The target was the transcriptional modulator of MazE/toxin, MazF: MERFVKGDVVVVPFPFSDLSTVKRRPALVVAAPGGDDIILCQITSQQIRDRYAVGITEADFTEGTLRKSSNVRPNRLFSASTNLILYRAGHLNDPAVTSVIDRIIEILQAE

The starting design was an 85-residue minibinder: QSPIERRVRRSLRKLEEELFEDFKIVRRRGQDPRAFLRAARNLFARMMRYYKQLAESGLISEEFYRMMEDLINRFERILEELANQ

Backbone model:
Amino acid sequence: MERFVKGDVVVVPFPFSDLSTVKRRPALVVAAPGGDDIILCQITSQQIRDRYAVGITEADFTEGTLRKSSNVRPNRLFSASTNLILYRAGHLNDPAVTSVIDRIIEILQAE
Amino acid sequence: QSPIERRVRRSLRKLEEELFEDFKIVRRRGQDPRAFLRAARNLFARMMRYYKQLAESGLISEEFYRMMEDLINRFERILEELANQ
Repeated sequence: MERFVKGDVVVVPFPFSDLSTVKRRPALVVAAPGGDDIILCQITSQQIRDRYAVGITEADFTEGTLRKSSNVRPNRLFSASTNLILYRAGHLNDPAVTSVIDRIIEILQAE
Repeated sequence: QSPIERRVRRSLRKLEEELFEDFKIVRRRGQDPRAFLRAARNLFARMMRYYKQLAESGLISEEFYRMMEDLINRFERILEELANQ
């Protein structure tokens, strides 16, 4: 099984609460604490109104890319088994990853 | 077909198109196509459990459920054949 690390951008199925829709979406690996599960942060190309969104572009990738400029959504954090990962789309540079993690910490510490 | 059945069928068609594009990326980048196939099968198994629940609750017909099962099985065979090349 391929190992995934913080900063990897992976493609995973993303189930909605709606039983009729399952889609595959990019996500950022923000932690790989060991074992079968990793912690992921949603990525979208849609316009996002929340104040926590972190914009990423092709220049933020050290490897690979996404087709469109996108937003990482630190308020959309989830865990998943690595066996659900379809593939790795790329890897973000350290400053971009740090920006996302700082936003996650900010959200977790907010009152 | 019902509104729910139309939505489910459209969603599957779109997902399969996207997975086929993903598969091409996996091959182009030299990533493991067997790992991709395993992950896709896990996803389809979860989806078939949902479709079965919909059929048991009467939201989709048994005929529609079997059609969806056939579509998924055919797509999996296509990916498996390509992954073996």

The site on the target combined strand residues (Val11, Pro13, Arg24 and Leu86 to Arg88), a loop running from Asp18 to Val22, and a short helical stretch from Thr82 to Leu84. The binder met this surface with its first two helices and the loop between them. All structures and binding outcomes were computed, and none was measured. Each step was compared with the template, meaning the best design up to that point. Mutated positions always belong to the binder.

## Step 1: positions 22 and 31

Aspartate 22 was changed to methionine, and glutamine 31 to valine. In helix 1, Asp22 had formed a salt bridge with target Arg24 and a hydrogen bond with Tyr87, while Gln31, in the loop, had bonded to the backbone of target Arg88.

The predicted binding call was a large loss, and the template was kept. No reliable pose emerged. Neither nonpolar replacement could supply those bonds, although their separate costs were unresolved.

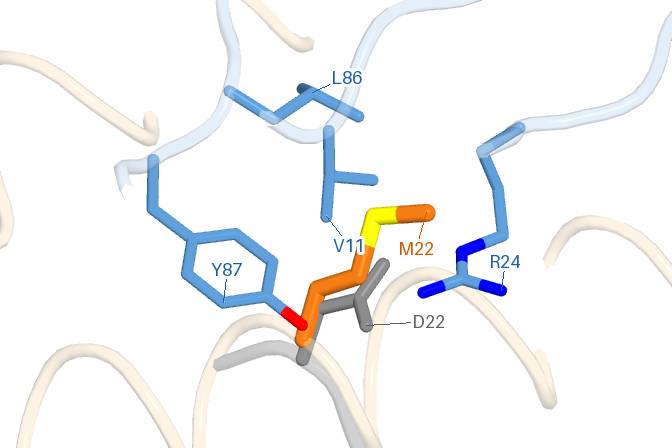
Aspartate 22 to methionine, overlaid on the template's pose near target Arg24 and Tyr87, with the old side chain gray, the new one orange and target residues blue. These views use one predicted model apiece and draw its polar contacts as dashes; only those that persist from model to model count as bonds in the text.

## Step 2: positions 11 and 74

Serine 11 was changed to aspartate, and arginine 74 to glutamate. Ser11, in helix 1, had hydrogen-bonded to the backbone of target Ser20, whereas Arg74, in helix 3, had no consistent target contact.

With both mutations, the binder's hold was predicted to loosen, so neither was retained. Asp11 only grazed target Ser20 and Thr21, and Glu74 stayed out of contact. Losing the serine's backbone bond was the likelier cause, though it was not tested alone.

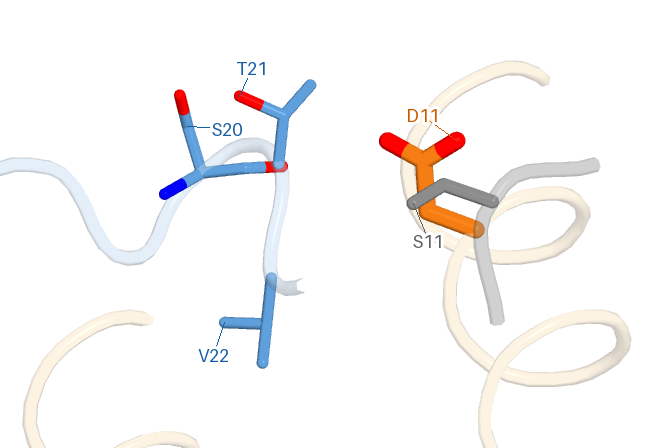
Serine 11 to aspartate beside target Ser20, Thr21 and Val22.

## Step 3: position 35

Alanine 35, in helix 2, was changed to arginine. The alanine had made no lasting contact with the target.

The modelled complex was tighter, and this variant became the template. Arg35 lay against target Glu2 and Phe4 and hydrogen-bonded to the backbone of Thr82 and Ile85. Its length and hydrogen-bond donors probably let it reach carbonyl oxygens that alanine could not use.

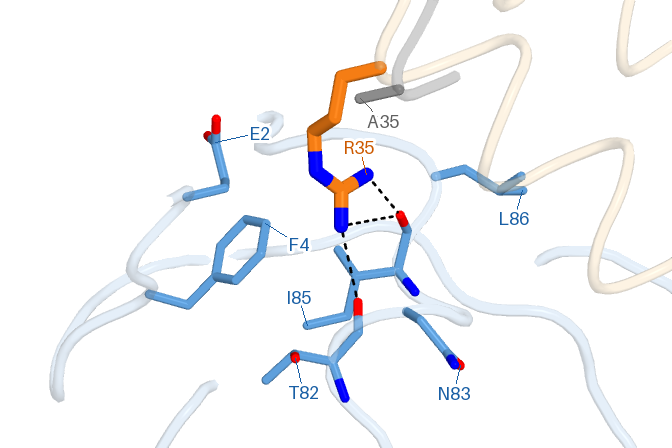
Alanine 35 to arginine among target Glu2, Phe4, Thr82 and Ile85.

## Step 4: positions 35 and 47

Arginine 35 was changed to glutamate, and methionine 47 to threonine. Arg35 had made the contacts just described, and Met47, also in helix 2, had rested on target Leu19 and Val22.

The interaction was predicted to lose much of its strength, and the template stood. The pose shifted, and neither new residue kept a stable contact. Glutamate cannot donate hydrogen bonds to backbone carbonyls, and threonine was probably too short for the hydrophobic patch, so either could have contributed.

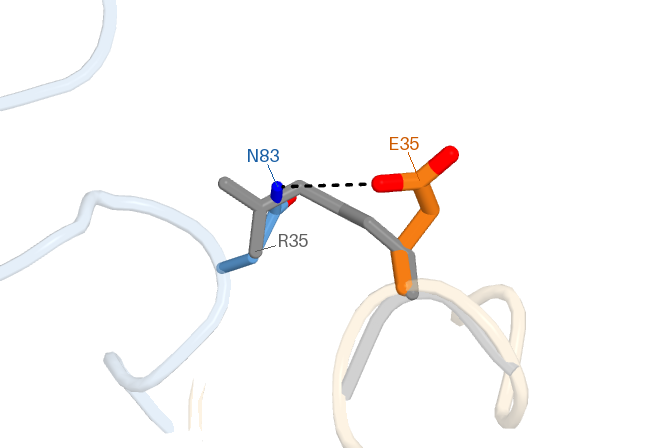
Arginine 35 to glutamate near target Asn83, with the previous binder overlaid on the new pose.

## Step 5: positions 29 and 50

Arginine 29 was changed to proline, and tyrosine 50 to glycine. Arg29, late in helix 1, had bonded to the backbone of target Ala89. Tyr50, in helix 2, had hydrogen-bonded to target Asp18 and covered Leu19 and Ser20.

The prediction classed this mutant as strongly affinity-reducing, and it was discarded. Its placement on the target was uncertain. Glycine removed the entire aromatic contact, and both new residues tend to destabilize helices, leaving several possible causes.

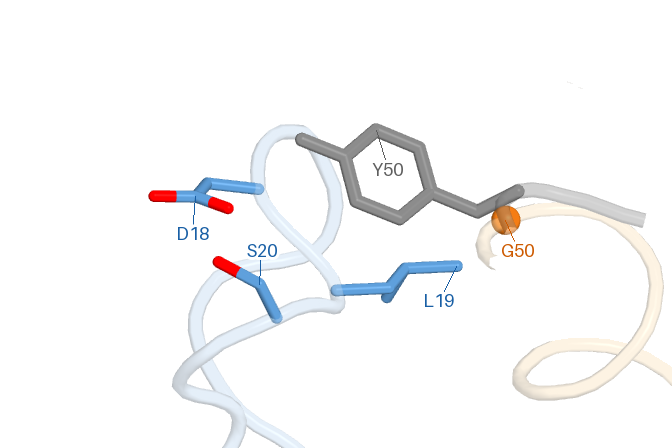
Tyrosine 50 to glycine, overlaid on the template's pose beside target Asp18, Leu19 and Ser20.

## Step 6: position 26

Valine 26, in helix 1, was changed to phenylalanine. The valine had packed against target Tyr87.

The expected effect was much weaker binding, and valine was kept. The variant could not be placed with confidence. A phenyl ring may have been too bulky for the space beside Tyr87, despite preserving the hydrophobic character.

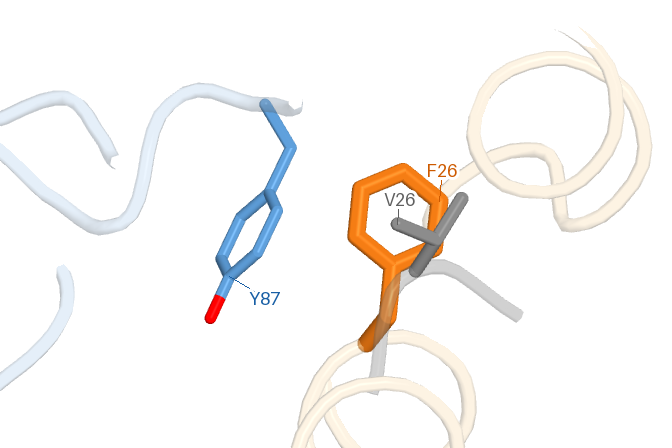
Valine 26 to phenylalanine next to target Tyr87.

## Step 7: position 19

Leucine 19, in helix 1, was changed to valine. In the template, it had contacted target Leu86.

The computed binding call was a loss, leaving the template in place. Val19 no longer reached target Leu86 and only brushed Arg24. The shorter side chain probably left a gap in the hydrophobic packing.

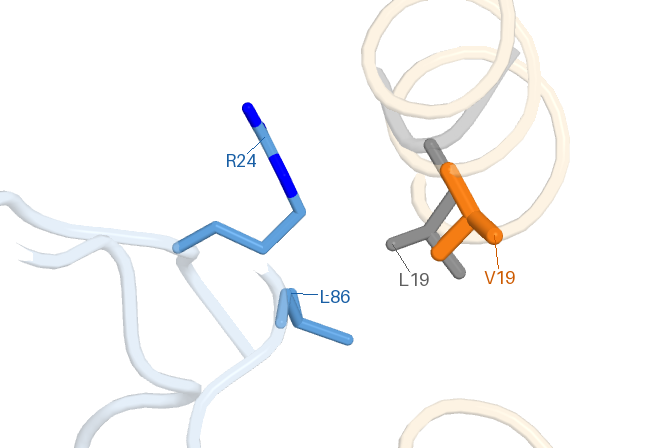
Leucine 19 to valine near target Arg24 and Leu86.

## Step 8: position 19

The same leucine 19, which sat against target Leu86, was changed to lysine.

With lysine present, the hold was predicted to loosen sharply, and the mutation was dropped. Lys19 still reached target Leu86 but brought a positive charge close to Arg24. Binder Arg29 gained packing against target Ala89, while Asp22 lost its bond to target Tyr87. Charge repulsion probably disturbed this region, suggesting that side-chain length alone was insufficient.

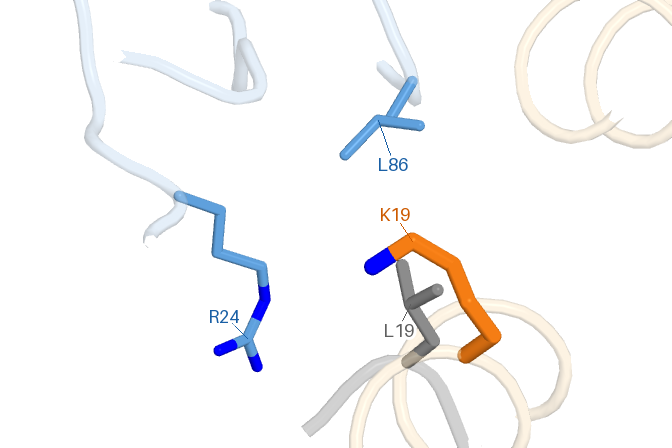
Leucine 19 to lysine near target Arg24 and Leu86.

## Step 9: position 22

Aspartate 22 was changed to proline. The aspartate had linked target Arg24 and Tyr87 through its salt bridge and hydrogen bond.

The modelled complex was far weaker, and the template was unchanged. No dependable pose was found. Proline removed the carboxylate and probably also distorted helix 1, so the outcome could not be assigned to charge alone.

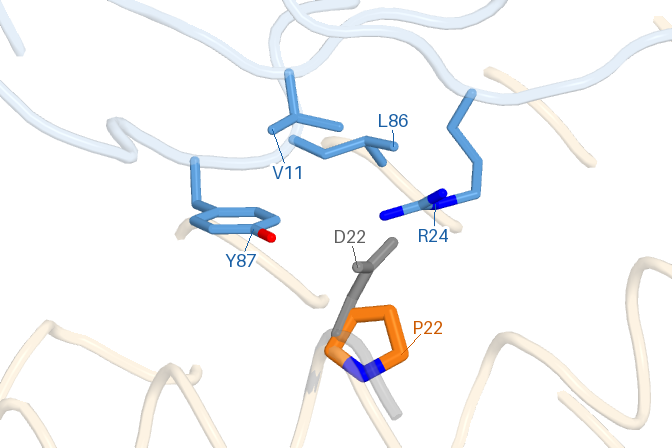
Aspartate 22 to proline, overlaid on the template's pose near target Val11, Arg24, Leu86 and Tyr87.

## Step 10: position 36

Phenylalanine 36, in helix 2, was changed to asparagine. Its ring had packed against target Leu86 and Tyr87.

The interaction was computed to lose considerable strength, so phenylalanine stayed. Asn36 bonded to the backbone of target Leu86. Binder Arg35 gained a salt bridge to target Glu2, and binder Arg29 and Ala39 picked up target Ala89 and Leu84, respectively. However, Asp22 lost its bond to target Tyr87, and Met47 left target Val22. The new contacts apparently could not make up for the ring's nonpolar packing.

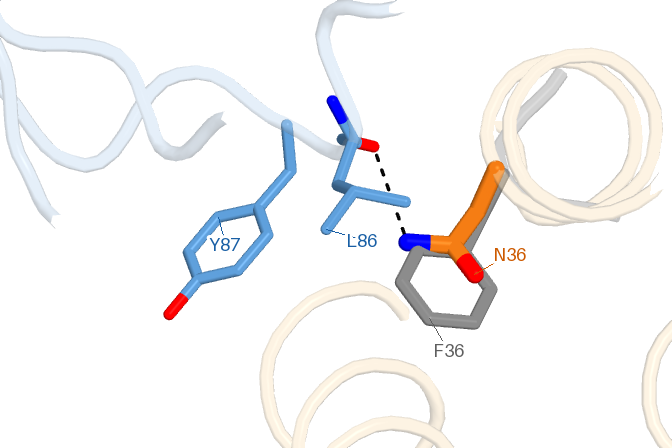
Phenylalanine 36 to asparagine beside target Leu86 and Tyr87.

## Step 11: positions 11 and 19

Serine 11 was changed to alanine, and leucine 19 to glutamate. They had contacted the target's Ser20 backbone and Leu86, respectively.

The mutant was classed as strongly affinity-reducing in the prediction and was set aside. Its pose was unreliable. Alanine lacked the serine hydroxyl, and glutamate put a charge against a hydrophobic residue. Any attraction to nearby target Arg24 did not rescue the pair.

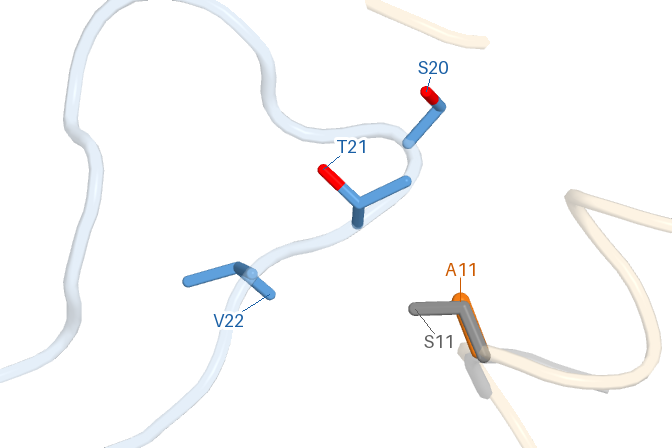
Serine 11 to alanine, overlaid on the template's pose beside target Ser20, Thr21 and Val22.

## Step 12: positions 22 and 29

Aspartate 22 was changed to tyrosine, and arginine 29 to glutamate. Asp22 had bonded to target Arg24 and Tyr87, and Arg29 to the Ala89 backbone.

Binding was predicted to become much weaker, and neither mutation was kept. Tyr22 packed against target Val11, Leu86 and Tyr87 but made neither of the aspartate's bonds. Glu29 had no persistent contact, and binder Arg35 gained a bond to the backbone of target Leu86. Together with steps 1 and 9, this suggested that position 22 needed its carboxylate.

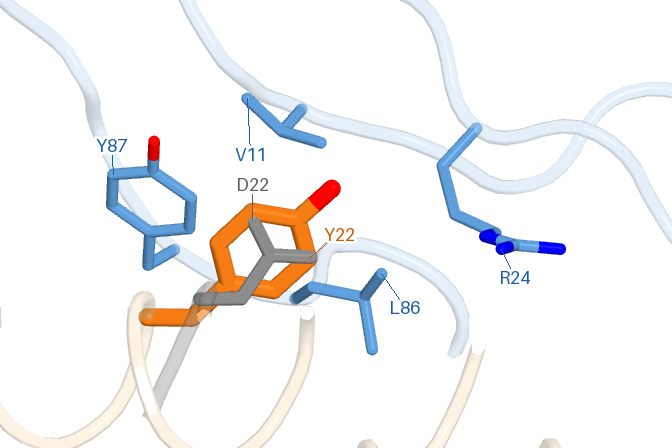
Aspartate 22 to tyrosine among target Val11, Arg24, Leu86 and Tyr87.

## Step 13: positions 35 and 39

Arginine 35 was changed to glycine, and alanine 39 to methionine. Arg35 had touched target Glu2 and Phe4 and bonded to the Thr82 and Ile85 backbone. Ala39, a turn further along helix 2, had contacted target Leu86.

The predicted call was a loss, and the template was retained. Gly35 made no stable contact, while Met39 spread across target Asn83, Ile85 and Leu86. Binder Ile25 and Arg46 lost their packing against target Tyr87 and Leu84, respectively. Removing the arginine probably mattered, given step 3, and the methionine's own effect remained unknown.

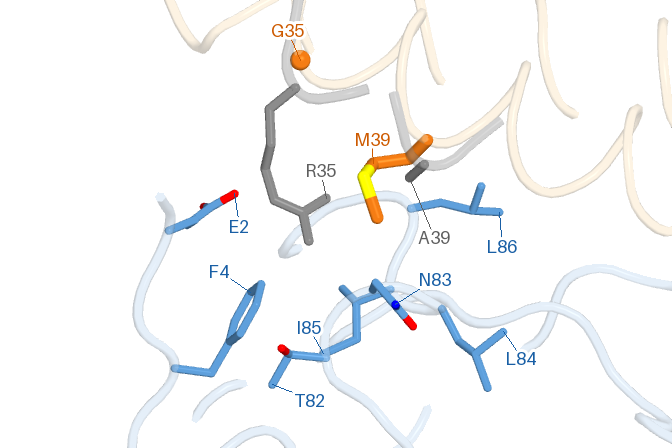
Arginine 35 to glycine and alanine 39 to methionine near target Phe4 and Thr82 to Leu86.

## Step 14: positions 8 and 47

Valine 8 was changed to alanine, and methionine 47 to tyrosine. Val8, in helix 1, had lightly touched target Ser20, and Met47 had packed against target Leu19 and Val22.

With this pair, the hold was expected to loosen, and both were discarded. Ala8 fell out of contact, and Tyr47 retained only target Val22. Flexible methionine may have fitted this loop better than a rigid ring, though the two mutations were not separated.

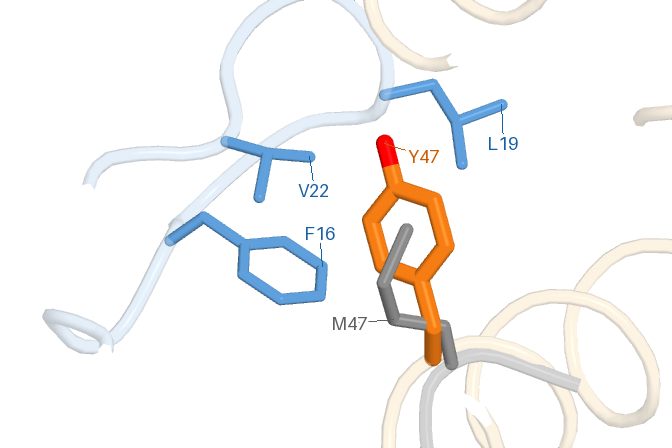
Methionine 47 to tyrosine near target Phe16, Leu19 and Val22.

## Step 15: positions 7 and 29

Arginine 7 was changed to lysine, and arginine 29 to leucine. At opposite ends of helix 1, Arg7 had rested on target Thr21 and Arg29 had bonded to the backbone of target Ala89.

The modelled complex was tighter, and both mutations entered the template. Lys7 made only slight contact with target Thr21, as did Leu29 with Tyr87 and Arg88. These contacts did not explain the gain, but the result indicated that the Ala89 bond was dispensable.

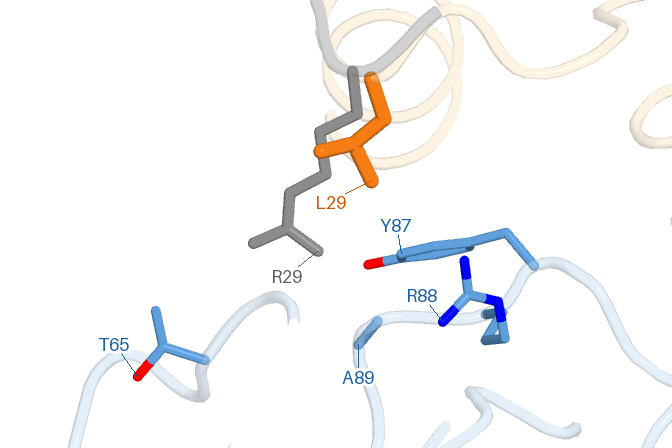
Arginine 29 to leucine near target Tyr87, Arg88 and Ala89.

## Step 16: positions 25 and 46

Isoleucine 25 was changed to threonine, and arginine 46 to isoleucine. Ile25, in helix 1, had packed against target Tyr87, while Arg46, in helix 2, had only skimmed target Leu84.

The interaction was predicted to gain strength, and both mutations were carried forward. Thr25 preserved the contact with target Tyr87, Ile46 packed against Leu84, and binder Leu15 gained contact with target Val22. A nonpolar partner for Leu84 was a plausible reason, although neither mutation was tested alone.

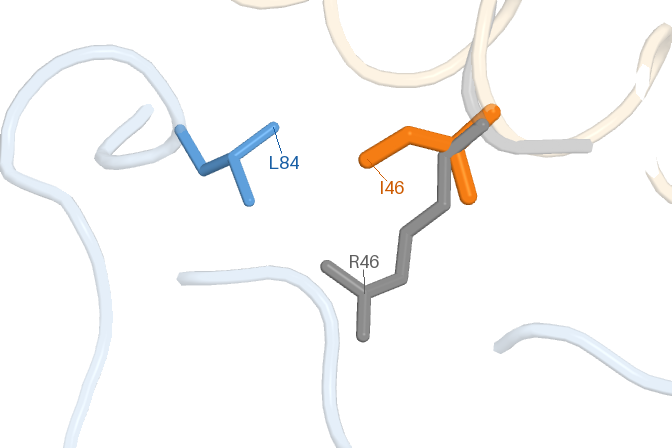
Arginine 46 to isoleucine beside target Leu84.

## Final design

The best design overall came from step 16: QSPIERKVRRSLRKLEEELFEDFKTVRRLGQDPRRFLRAARNLFAIMMRYYKQLAESGLISEEFYRMMEDLINRFERILEELANQ

It differed from the start by Lys7, Thr25, Leu29, Arg35 and Ile46. It was predicted to bind far better than the starting design, and its interface was modelled with confidence.

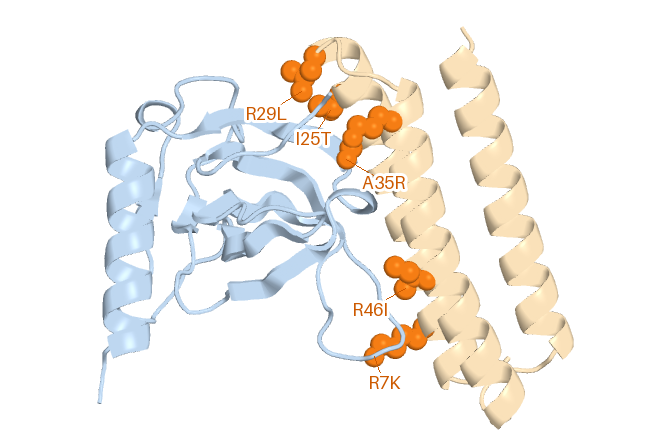
The whole final complex, with the target pale blue, the binder pale orange and side chains that differ from the start shown as orange spheres.

## What the target favored

The predictions favored two polar anchors on the binder: aspartate at 22, pairing with target Arg24 and Tyr87, and arginine at 35, bonding to the target backbone at Thr82 and Ile85. Around target Leu86 and Tyr87, they favored closely fitted hydrophobic residues, namely leucine at 19, valine at 26 and phenylalanine at 36.

Support for other positions came only from paired mutations. It pointed to methionine at 47 and tyrosine at 50 against the target's Asp18 to Val22 loop, isoleucine at 46 against target Leu84, and serine at 11 and glutamine at 31 near the target backbone. Lysine at 7, threonine at 25 and leucine at 29 were accommodated.

The predictions disfavored replacing either anchor, shortening or charging position 19, adding bulk at 26, and exchanging the ring at 36 for a small polar group. Every variant that put proline or glycine into an interface helix also fared worse.